# Designing a minibinder for a molybdopterin synthase sulfur carrier subunit

The target is the molybdopterin synthase sulfur carrier subunit from Pirellulaceae.

Target sequence: MRPCPACEAGVFMAILFIPAQWRDLTAQQTKVEIDATSLREAITELDRRFPGIHTRLFENDVVRPSIQISVDGSLNARNLRTPLSANSEVHFLPAIGGG

Starting binder sequence: SSDFDDLSDEEIDELVQQIYYIFLKNLKLKNGGRVSDDAIDAMKHEAADFVRRNYPGRYVRAFRRKFGVN

In silico complex, binder last:
């Protein structure tokens, strides 16, 4: 029995893929590993590590309509309570409305 | 303007690559990690169609050029 969900790696490791447009904020890192169990927690930690991310992602305390978040291949993950597991992959993409 | 306005060719290439890997991750999760070349080819068409529906035309052209979709 495993003592935690990520016992092979010893931590919860979500992988957040950084869009090129934010890489000035992340010192040119293309992906960041974050110990988090929810999308909200991962984003909070990303912003703590790299100030400015919150401003790029949020407008008036909600995710900007122009941004789409993918979690583990599932597009349209706009619910910040979306759970993350070991090796979860998070992507931030432009969202273009259906219009 | 937003962070995603007026992407360069290099930024478009990276975006379409991210979309490719999003679809590949989904495919692998549905199939327990192992996928056939035929399944990958079908996935590439699905991803190209997603790009065509959701982004300007230069994006799907970049996707098709980069991943060999016809």
């Amino acid at each position: 029995m495993r003592p935690c969900p990520a016992c092979e790696a010893g931590v919860f490791m979500a992988i957040l893929f950084i869009p090129a447009q934010w890489r000035d904020l992340t010192a040119q890192q293309t992906k960041v590993e974050i110990d988090a169990t929810s999308l909200r927690e991962a984003i909070t930690e990303l912003d703590r590590r790299f100030p400015g991310i919150h401003t790029r992602l949020f407008e008036n305390d909600v995710v900007r309509p122009s941004i789409q978040i993918s979690v583990d291949g599932s597009l349209n993950a706009r619910n910040l309570r979306t759970p993350l597991s070991a090796n979860s992959e998070v992507h931030f993409l432009p969202a273009i409305g259906g219009g | 303007s937003s962070d995603f306005d007026d992407l360069s060719d290099e930024e478009i290439d990276e975006l379409v690559q991210q979309i490719y890997y999003i679809f590949l991750k989904n495919l692998k999760l549905k199939n327990g990690g192992r996928v056939s070349d035929d399944a990958i080819d079908a996935m590439k068409h699905e991803a190209a169609d997603f790009v065509r529906r959701n982004y300007p035309g230069r994006y799907v052209r970049a996707f098709r050029r980069k991943f060999g979709v016809n």

Every structure described here, and every gain, loss or tie in binding, is a computed estimate rather than a measurement.

## Helix 1 and the target's strands

Round 1. Introduced into the starting binder, our first incumbent, Q to K at position 18 and I to L at position 22 produce a predicted loss in binding. Both sit in the binder's helix 1. K18 trades target H91 for L93. L22 keeps the contacts of I22 with target S70, H91 and L93 but loses G73 and L75, suggesting that moving the side chain's branch point outward fits this surface less well.

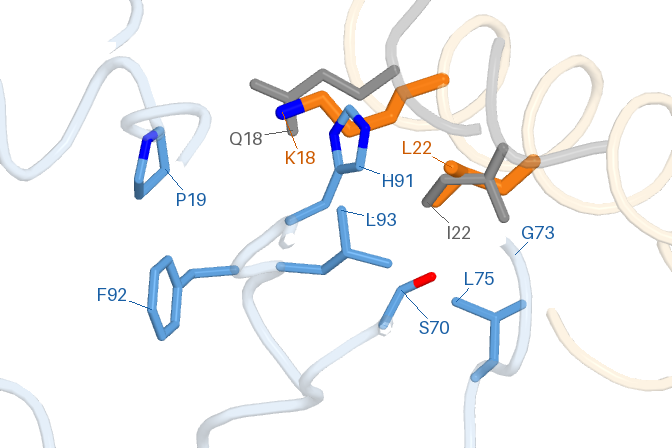
I22L and Q18K near target S70, G73, L75, H91 and L93, with old side chains gray, new ones orange and target residues blue. Throughout, dashed lines are the polar contacts of just the one model drawn; the discussion ignores those that don't recur across predictions.

Round 2. Our model suggests that E to N at position 11 and Q to F at position 18 hinder recognition of the target. N11 settles against target A20, and F18 adds target F17 to the existing H91 contact. However, binder L15 loses target L93 and P94, and binder D3 loses its salt bridge to target R56. New local contacts may come at a cost elsewhere.

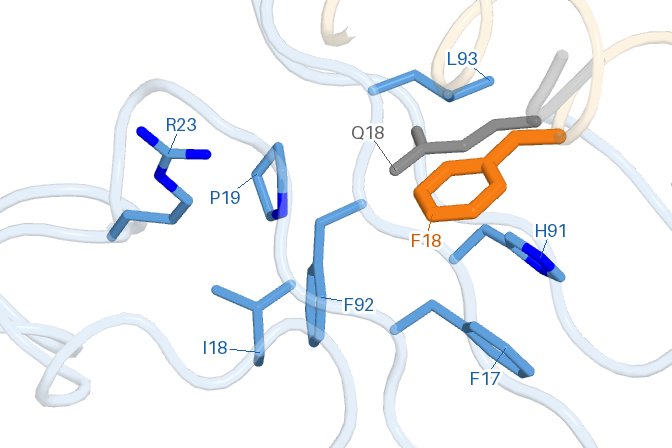
Q18F with target F17, R23, H91 and L93.

Round 3. The predicted annotation for F to L at position 4 and I to V at position 22 is affinity-enhancing, and this design becomes the incumbent. In the N-terminal loop, residue 4 moves from target Q21, I67 and P94 to A95 and I96. V22, branched close to the backbone like isoleucine, retains target S70, G73, L75 and H91 while releasing L93. Binder L7 and E11 gain target A20, and binder K25 gains G73. The smaller side chains may let the binder seat better, although the L15 and D3 contacts lost in round 2 vanish here too.

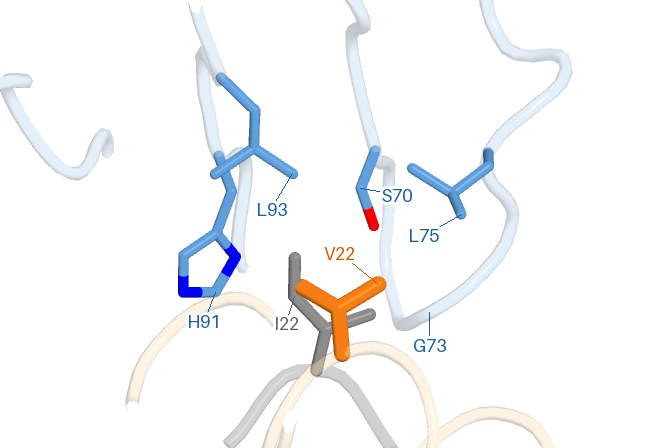
I22V with target S70, G73, L75, H91 and L93.

## Polar contacts and their neighbors

Round 4. The binder with K to Q at position 25 and Y to F at position 55 is predicted to underperform the incumbent by a wide margin. In helix 1, K25 forms salt bridges with target D72 and E89, which neutral Q25 replaces with a hydrogen bond to E89. In the loop after helix 2, F55 still rests on target P94 and A95 but lacks the hydroxyl that bonds to the P94 backbone. Either polar loss could be responsible.

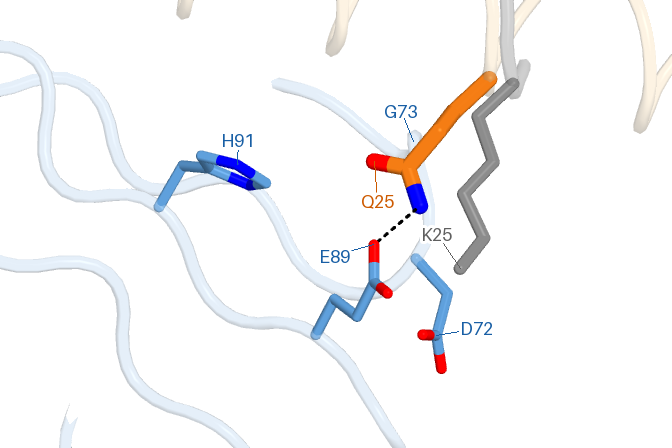
K25Q with target D72, G73, E89 and H91.

Round 5. With L to M at position 7 and L to K at position 29, the binder is a stronger predicted hit than the incumbent and replaces it. Loop residue 7 shifts from target A20 to Q21. In helix 1, L29 merely leans on target D72, whereas K29 hydrogen-bonds to the D72 backbone and to target S74. A long side chain that donates hydrogen bonds plausibly suits this polar loop, even though binder K25 gives up its salt bridge to D72.

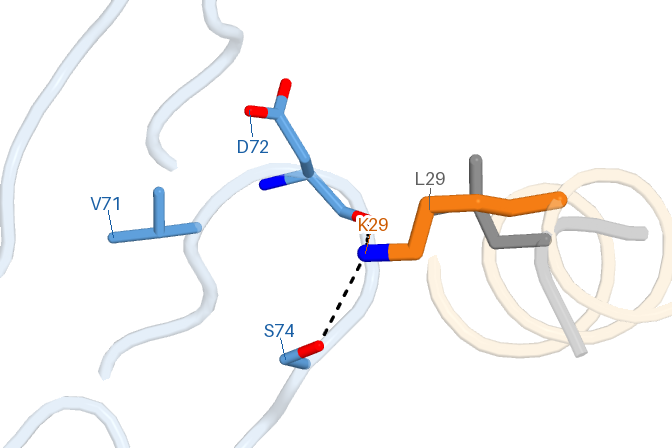
L29K with target V71, D72 and S74.

Round 6. Introduced into the incumbent, L to F at position 15 and Y to F at position 21 produce a large predicted loss in binding. F15 meets target L93, which L15 only grazes, but binder I19 loses that same partner. Binder Y21 hydrogen-bonds to target E89 and lies against E89 and H91, while F21 holds no lasting contact. The hydroxyl may be what keeps this ring in place.

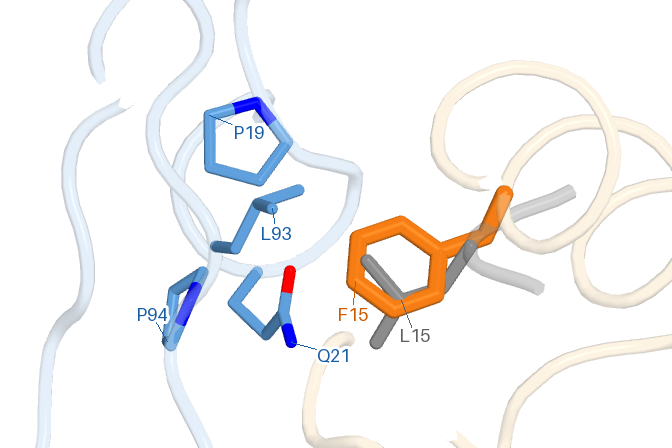
L15F with target P19, Q21, L93 and P94.

Round 7. Our model suggests that E to V at position 11 and L to V at position 15 severely hinder recognition. V11 preserves the contact with target A20, but V15 loses leucine's light touch on target L93 and P94. Farther along helix 1, binder Y21 loses its hydrogen bond to target E89 and its contact with H91. Valine's modest preference for helices could contribute, as could an indirect disturbance of Y21.

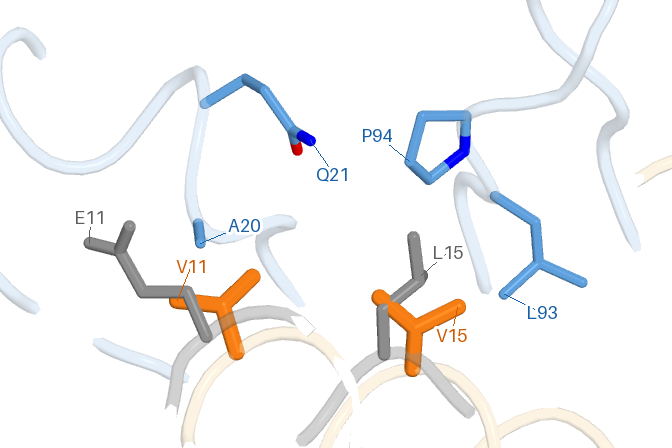
E11V and L15V with target A20, Q21, L93 and P94.

## The N-terminal loop and helix 1

Round 8. For L to E at position 4 and Q to F at position 18, the computed annotation is strongly affinity-reducing. The model cannot place this binder reliably, so its new contacts are unknown. In the incumbent, L4 lies against target A95 and I96, nonpolar partners that probably suit a carboxylate poorly. F18 also appears in the loss of round 2, but never alone.

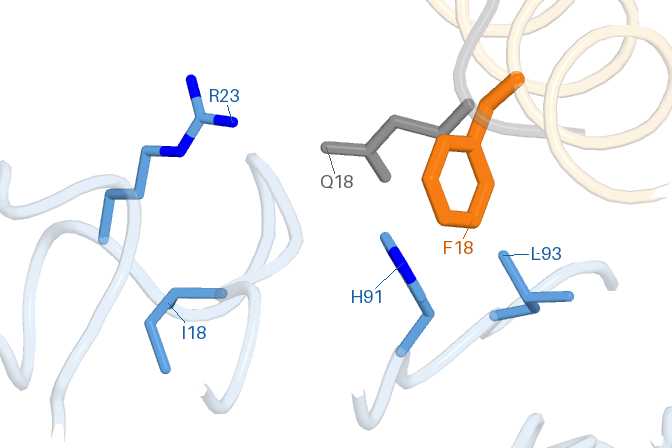
Q18F with target I18, R23, H91 and L93.

Round 9. The binder with D to Y at position 5 and Q to T at position 18 is expected to outbind the incumbent, and both mutations carry forward. Loop residue D5 has no stable partner, and Y5 only brushes target I96. Q18 skims target R23, H91 and L93, while T18 sits firmly against H91. A compact side chain may fit here better than the lysine or phenylalanine tried earlier, though the credit cannot be separated from Y5.

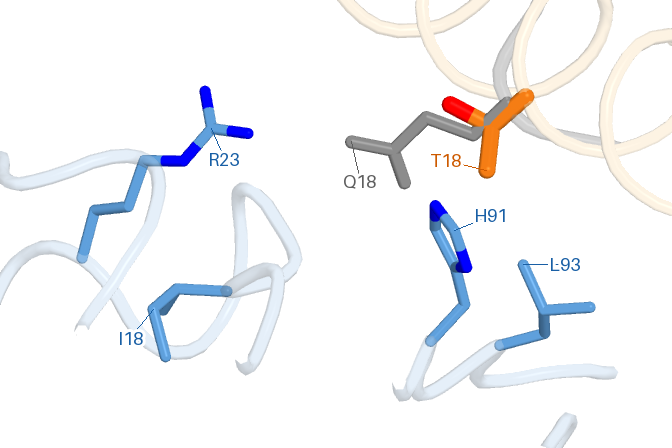
Q18T with target I18, R23, H91 and L93.

Round 10. With D to E at position 3 and E to D at position 11, the binder is a predicted hit comparable to the incumbent, which stays. Residue 3, previously free of the target, now grazes its Q21, and D11 keeps the contact with target A20. Both swaps preserve charge, and side-chain length seems to matter little here.

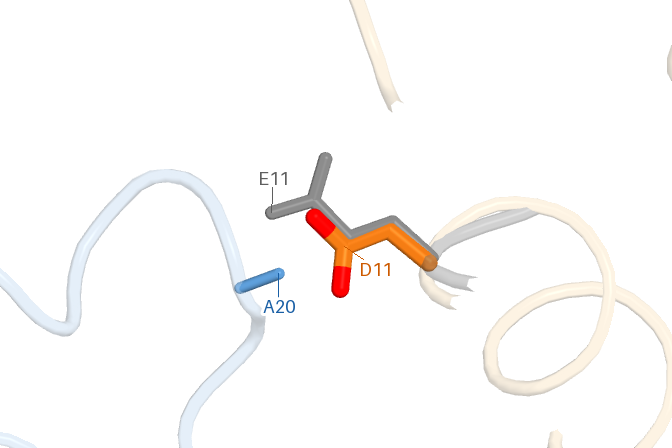
E11D with target A20.

## Nonpolar contacts and the binder's loops

Round 11. Placed in the incumbent, I to M at position 19 and F to E at position 23 produce a steep drop in predicted binding. In helix 1, I19 rests on target L93 and F23 on target L75. Their replacements make only glancing contacts, and a charged glutamate is an unlikely partner for leucine. The whole binder shifts: its F50 leaves target Q68, and its N54 and Y55 lose hydrogen bonds to the backbone of target I96 and P94, respectively. The original pair probably helps set the binder's orientation.

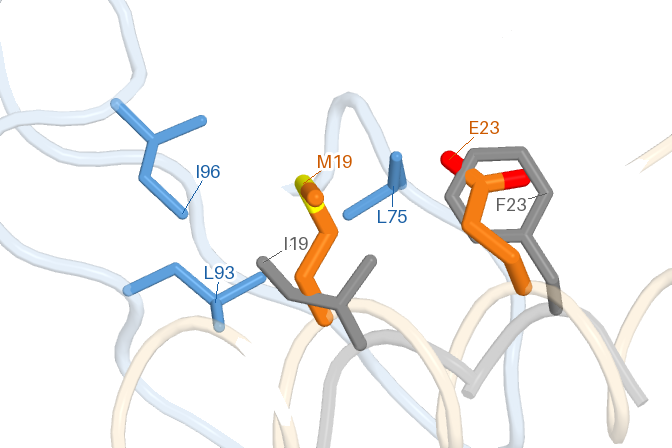
I19M and F23E with target L75, L93 and I96.

Round 12. Our model suggests that S to N at position 2 and D to E at position 3 leave recognition essentially unchanged, so neither is kept. N2 loses serine's faint contact with target A95, while the longer E3 reaches target Q21. Such contacts at the tip of the chain appear to count for little.

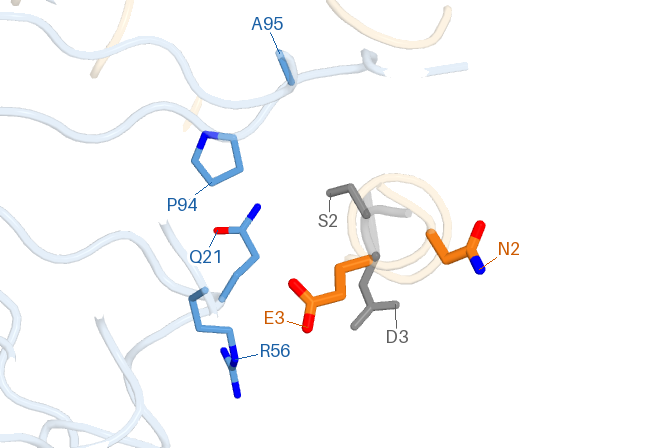
S2N and D3E with target Q21, R56, P94 and A95.

Round 13. The predicted annotation for V to P at position 22 and P to Q at position 56 is sharply affinity-reducing. No trustworthy bound arrangement emerges. In the incumbent, V22 nestles among target S70, G73, L75 and H91, and loop residue P56 touches target I96. Proline lacks a backbone amide hydrogen and may distort helix 1, while removing it at position 56 may loosen the loop.

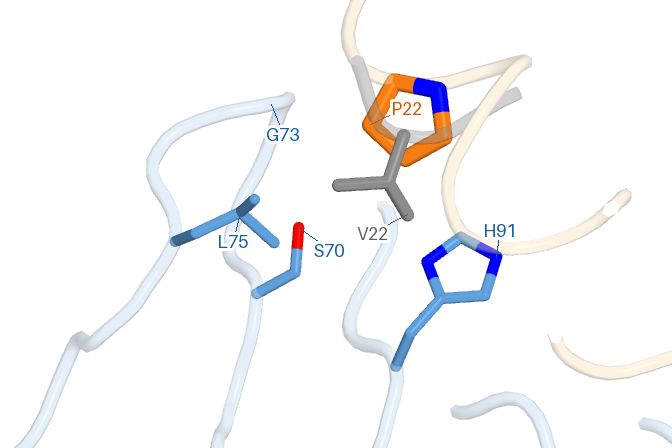
V22P with target S70, G73, L75 and H91.

Round 14. The binder with D to E at position 3 and V to I at position 16 roughly matches the incumbent in predicted binding and is not adopted. E3 again meets target Q21, and binder E11 slips off target A20. Neither valine nor isoleucine at helix position 16 engages the target, which may explain why the swap is tolerated.

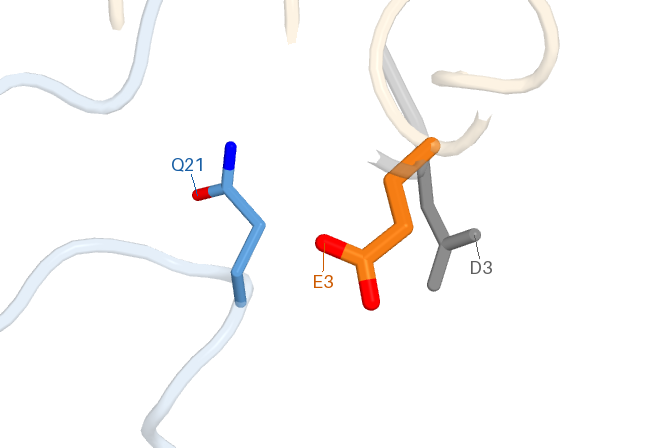
D3E with target Q21.

## Around target A20, Q21 and R23

Round 15. With M to F at position 7 and E to H at position 14, the binder is a much weaker predicted hit than the incumbent. F7 keeps target Q21 and adds A20, which binder E11 loses. In helix 1, E14 forms a salt bridge with target R23, but H14 finds no steady partner. Losing that charge pair is a likely cause, although the bulkier F7 may contribute.

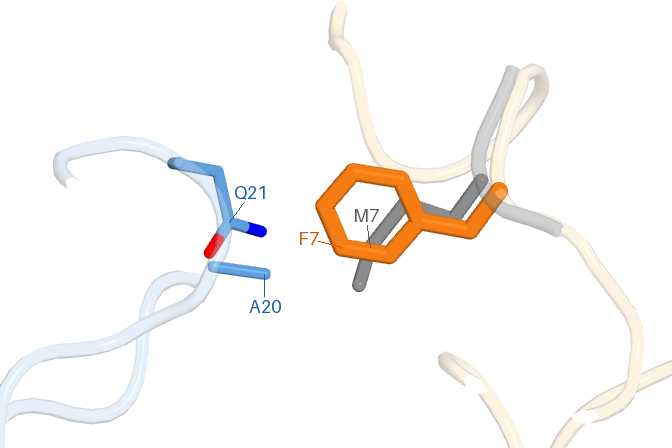
M7F with target A20 and Q21.

## The N-terminal region and the strand contacts

Round 16. Introduced together, S to N at position 2 and D to P at position 9 produce no net change in predicted binding, and the incumbent remains. Where S2 brushes target A95, N2 lies against target P94. Residue 9 stays clear of the target in both forms. It sits near the start of helix 1, where proline is generally easier to accommodate than in mid-helix.

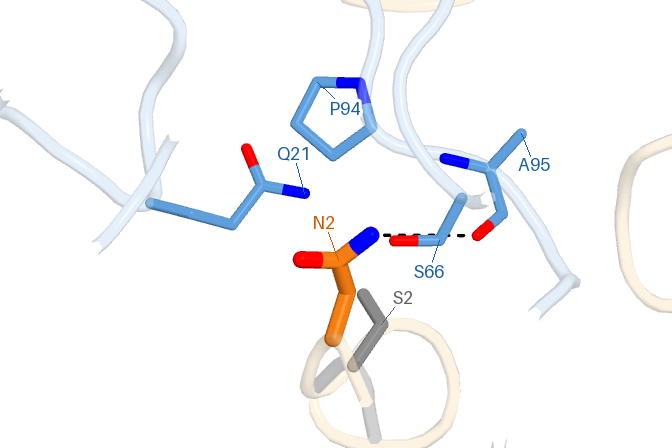
S2N with target Q21, S66, P94 and A95.

Round 17. Our model suggests that L to V at position 4 and V to S at position 22 greatly hinder recognition. V4 keeps target A95 but exchanges I96 for P94. S22 hydrogen-bonds to target S70 and retains L75, yet loses G73 and H91. Binder K25 regains its salt bridge to target D72 but leaves G73, and binder K29 loses its bond to target S74. The new polar contacts apparently fail to make up for what is lost.

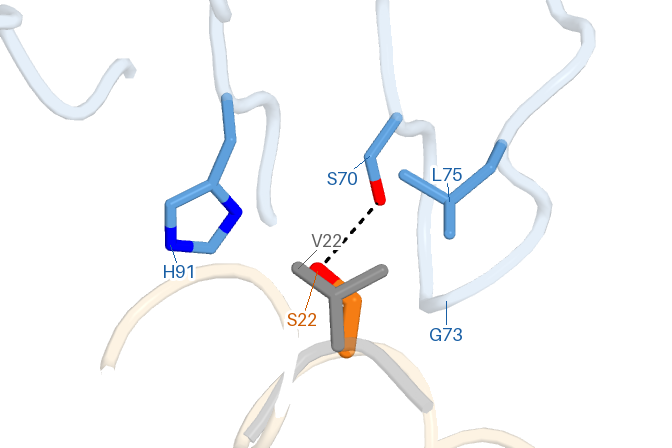
V22S with target S70, G73, L75 and H91.

Round 18. The computed annotation for D to E at position 3 and D to N at position 6 is about affinity-neutral, so the incumbent stands. E3 touches target Q21 once more, and loop residue 6 has no lasting contact either way. None of the pairs containing E3 brings a clear predicted benefit.

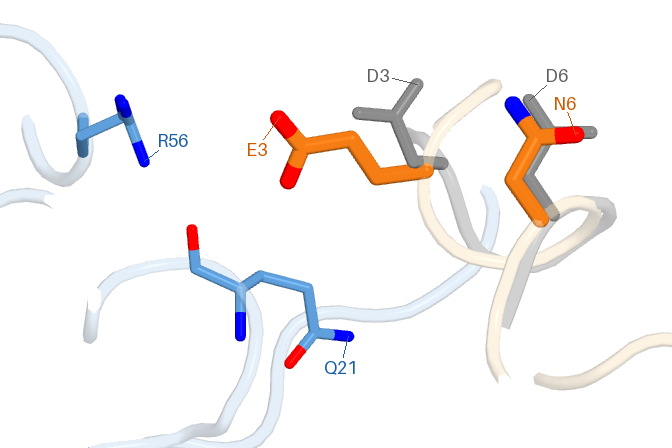
D3E and D6N with target Q21 and R56.

## What this target wants from a binder

The best design comes from round 9. It differs from the start at L4, Y5, M7, T18, V22 and K29, and is predicted to bind far better, with a confidently modelled interface.

Final binder sequence: SSDLYDMSDEEIDELVQTIYYVFLKNLKKKNGGRVSDDAIDAMKHEAADFVRRNYPGRYVRAFRRKFGVN

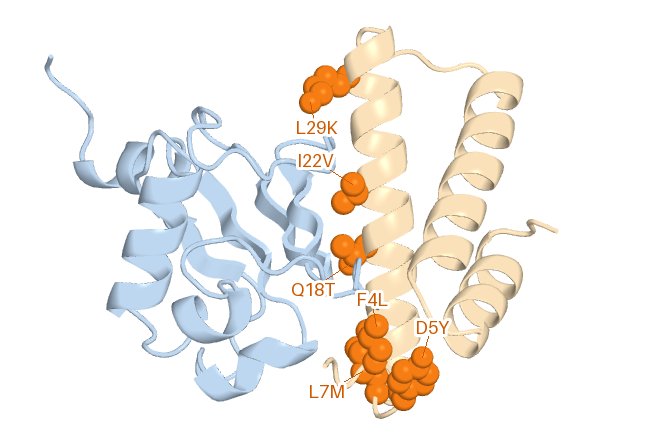
The whole final complex, with the target pale blue, the binder pale orange and side chains that differ from the start shown as orange spheres.

Because mutations come in pairs, the preferences at single positions are inferences. The predictions favor a closely fitted center on helix 1: compact T18 against target H91, small nonpolar V22 among target S70, G73, L75 and H91, and hydrophobic I19 and F23 against target L93 and L75.

Around that center, they favor complementary polar groups. Binder E14 pairs with target R23, binder Y21 and K25 engage target E89, and binder K29 bonds to target D72 and S74. At the target's C-terminal stretch, P94 to I96, they favor nonpolar contact from binder L4 and P56, with hydrogen bonds from the N54 backbone and the Y55 hydroxyl. Binder positions 2, 3, 6, 9 and 16 tolerate the changes tried.

The predictions argue against removing the hydroxyls at binder positions 21 and 55, neutralizing 14 or 25, placing acids at 4 or 23, using long or bulky replacements at 18, and putting leucine, serine or proline at 22.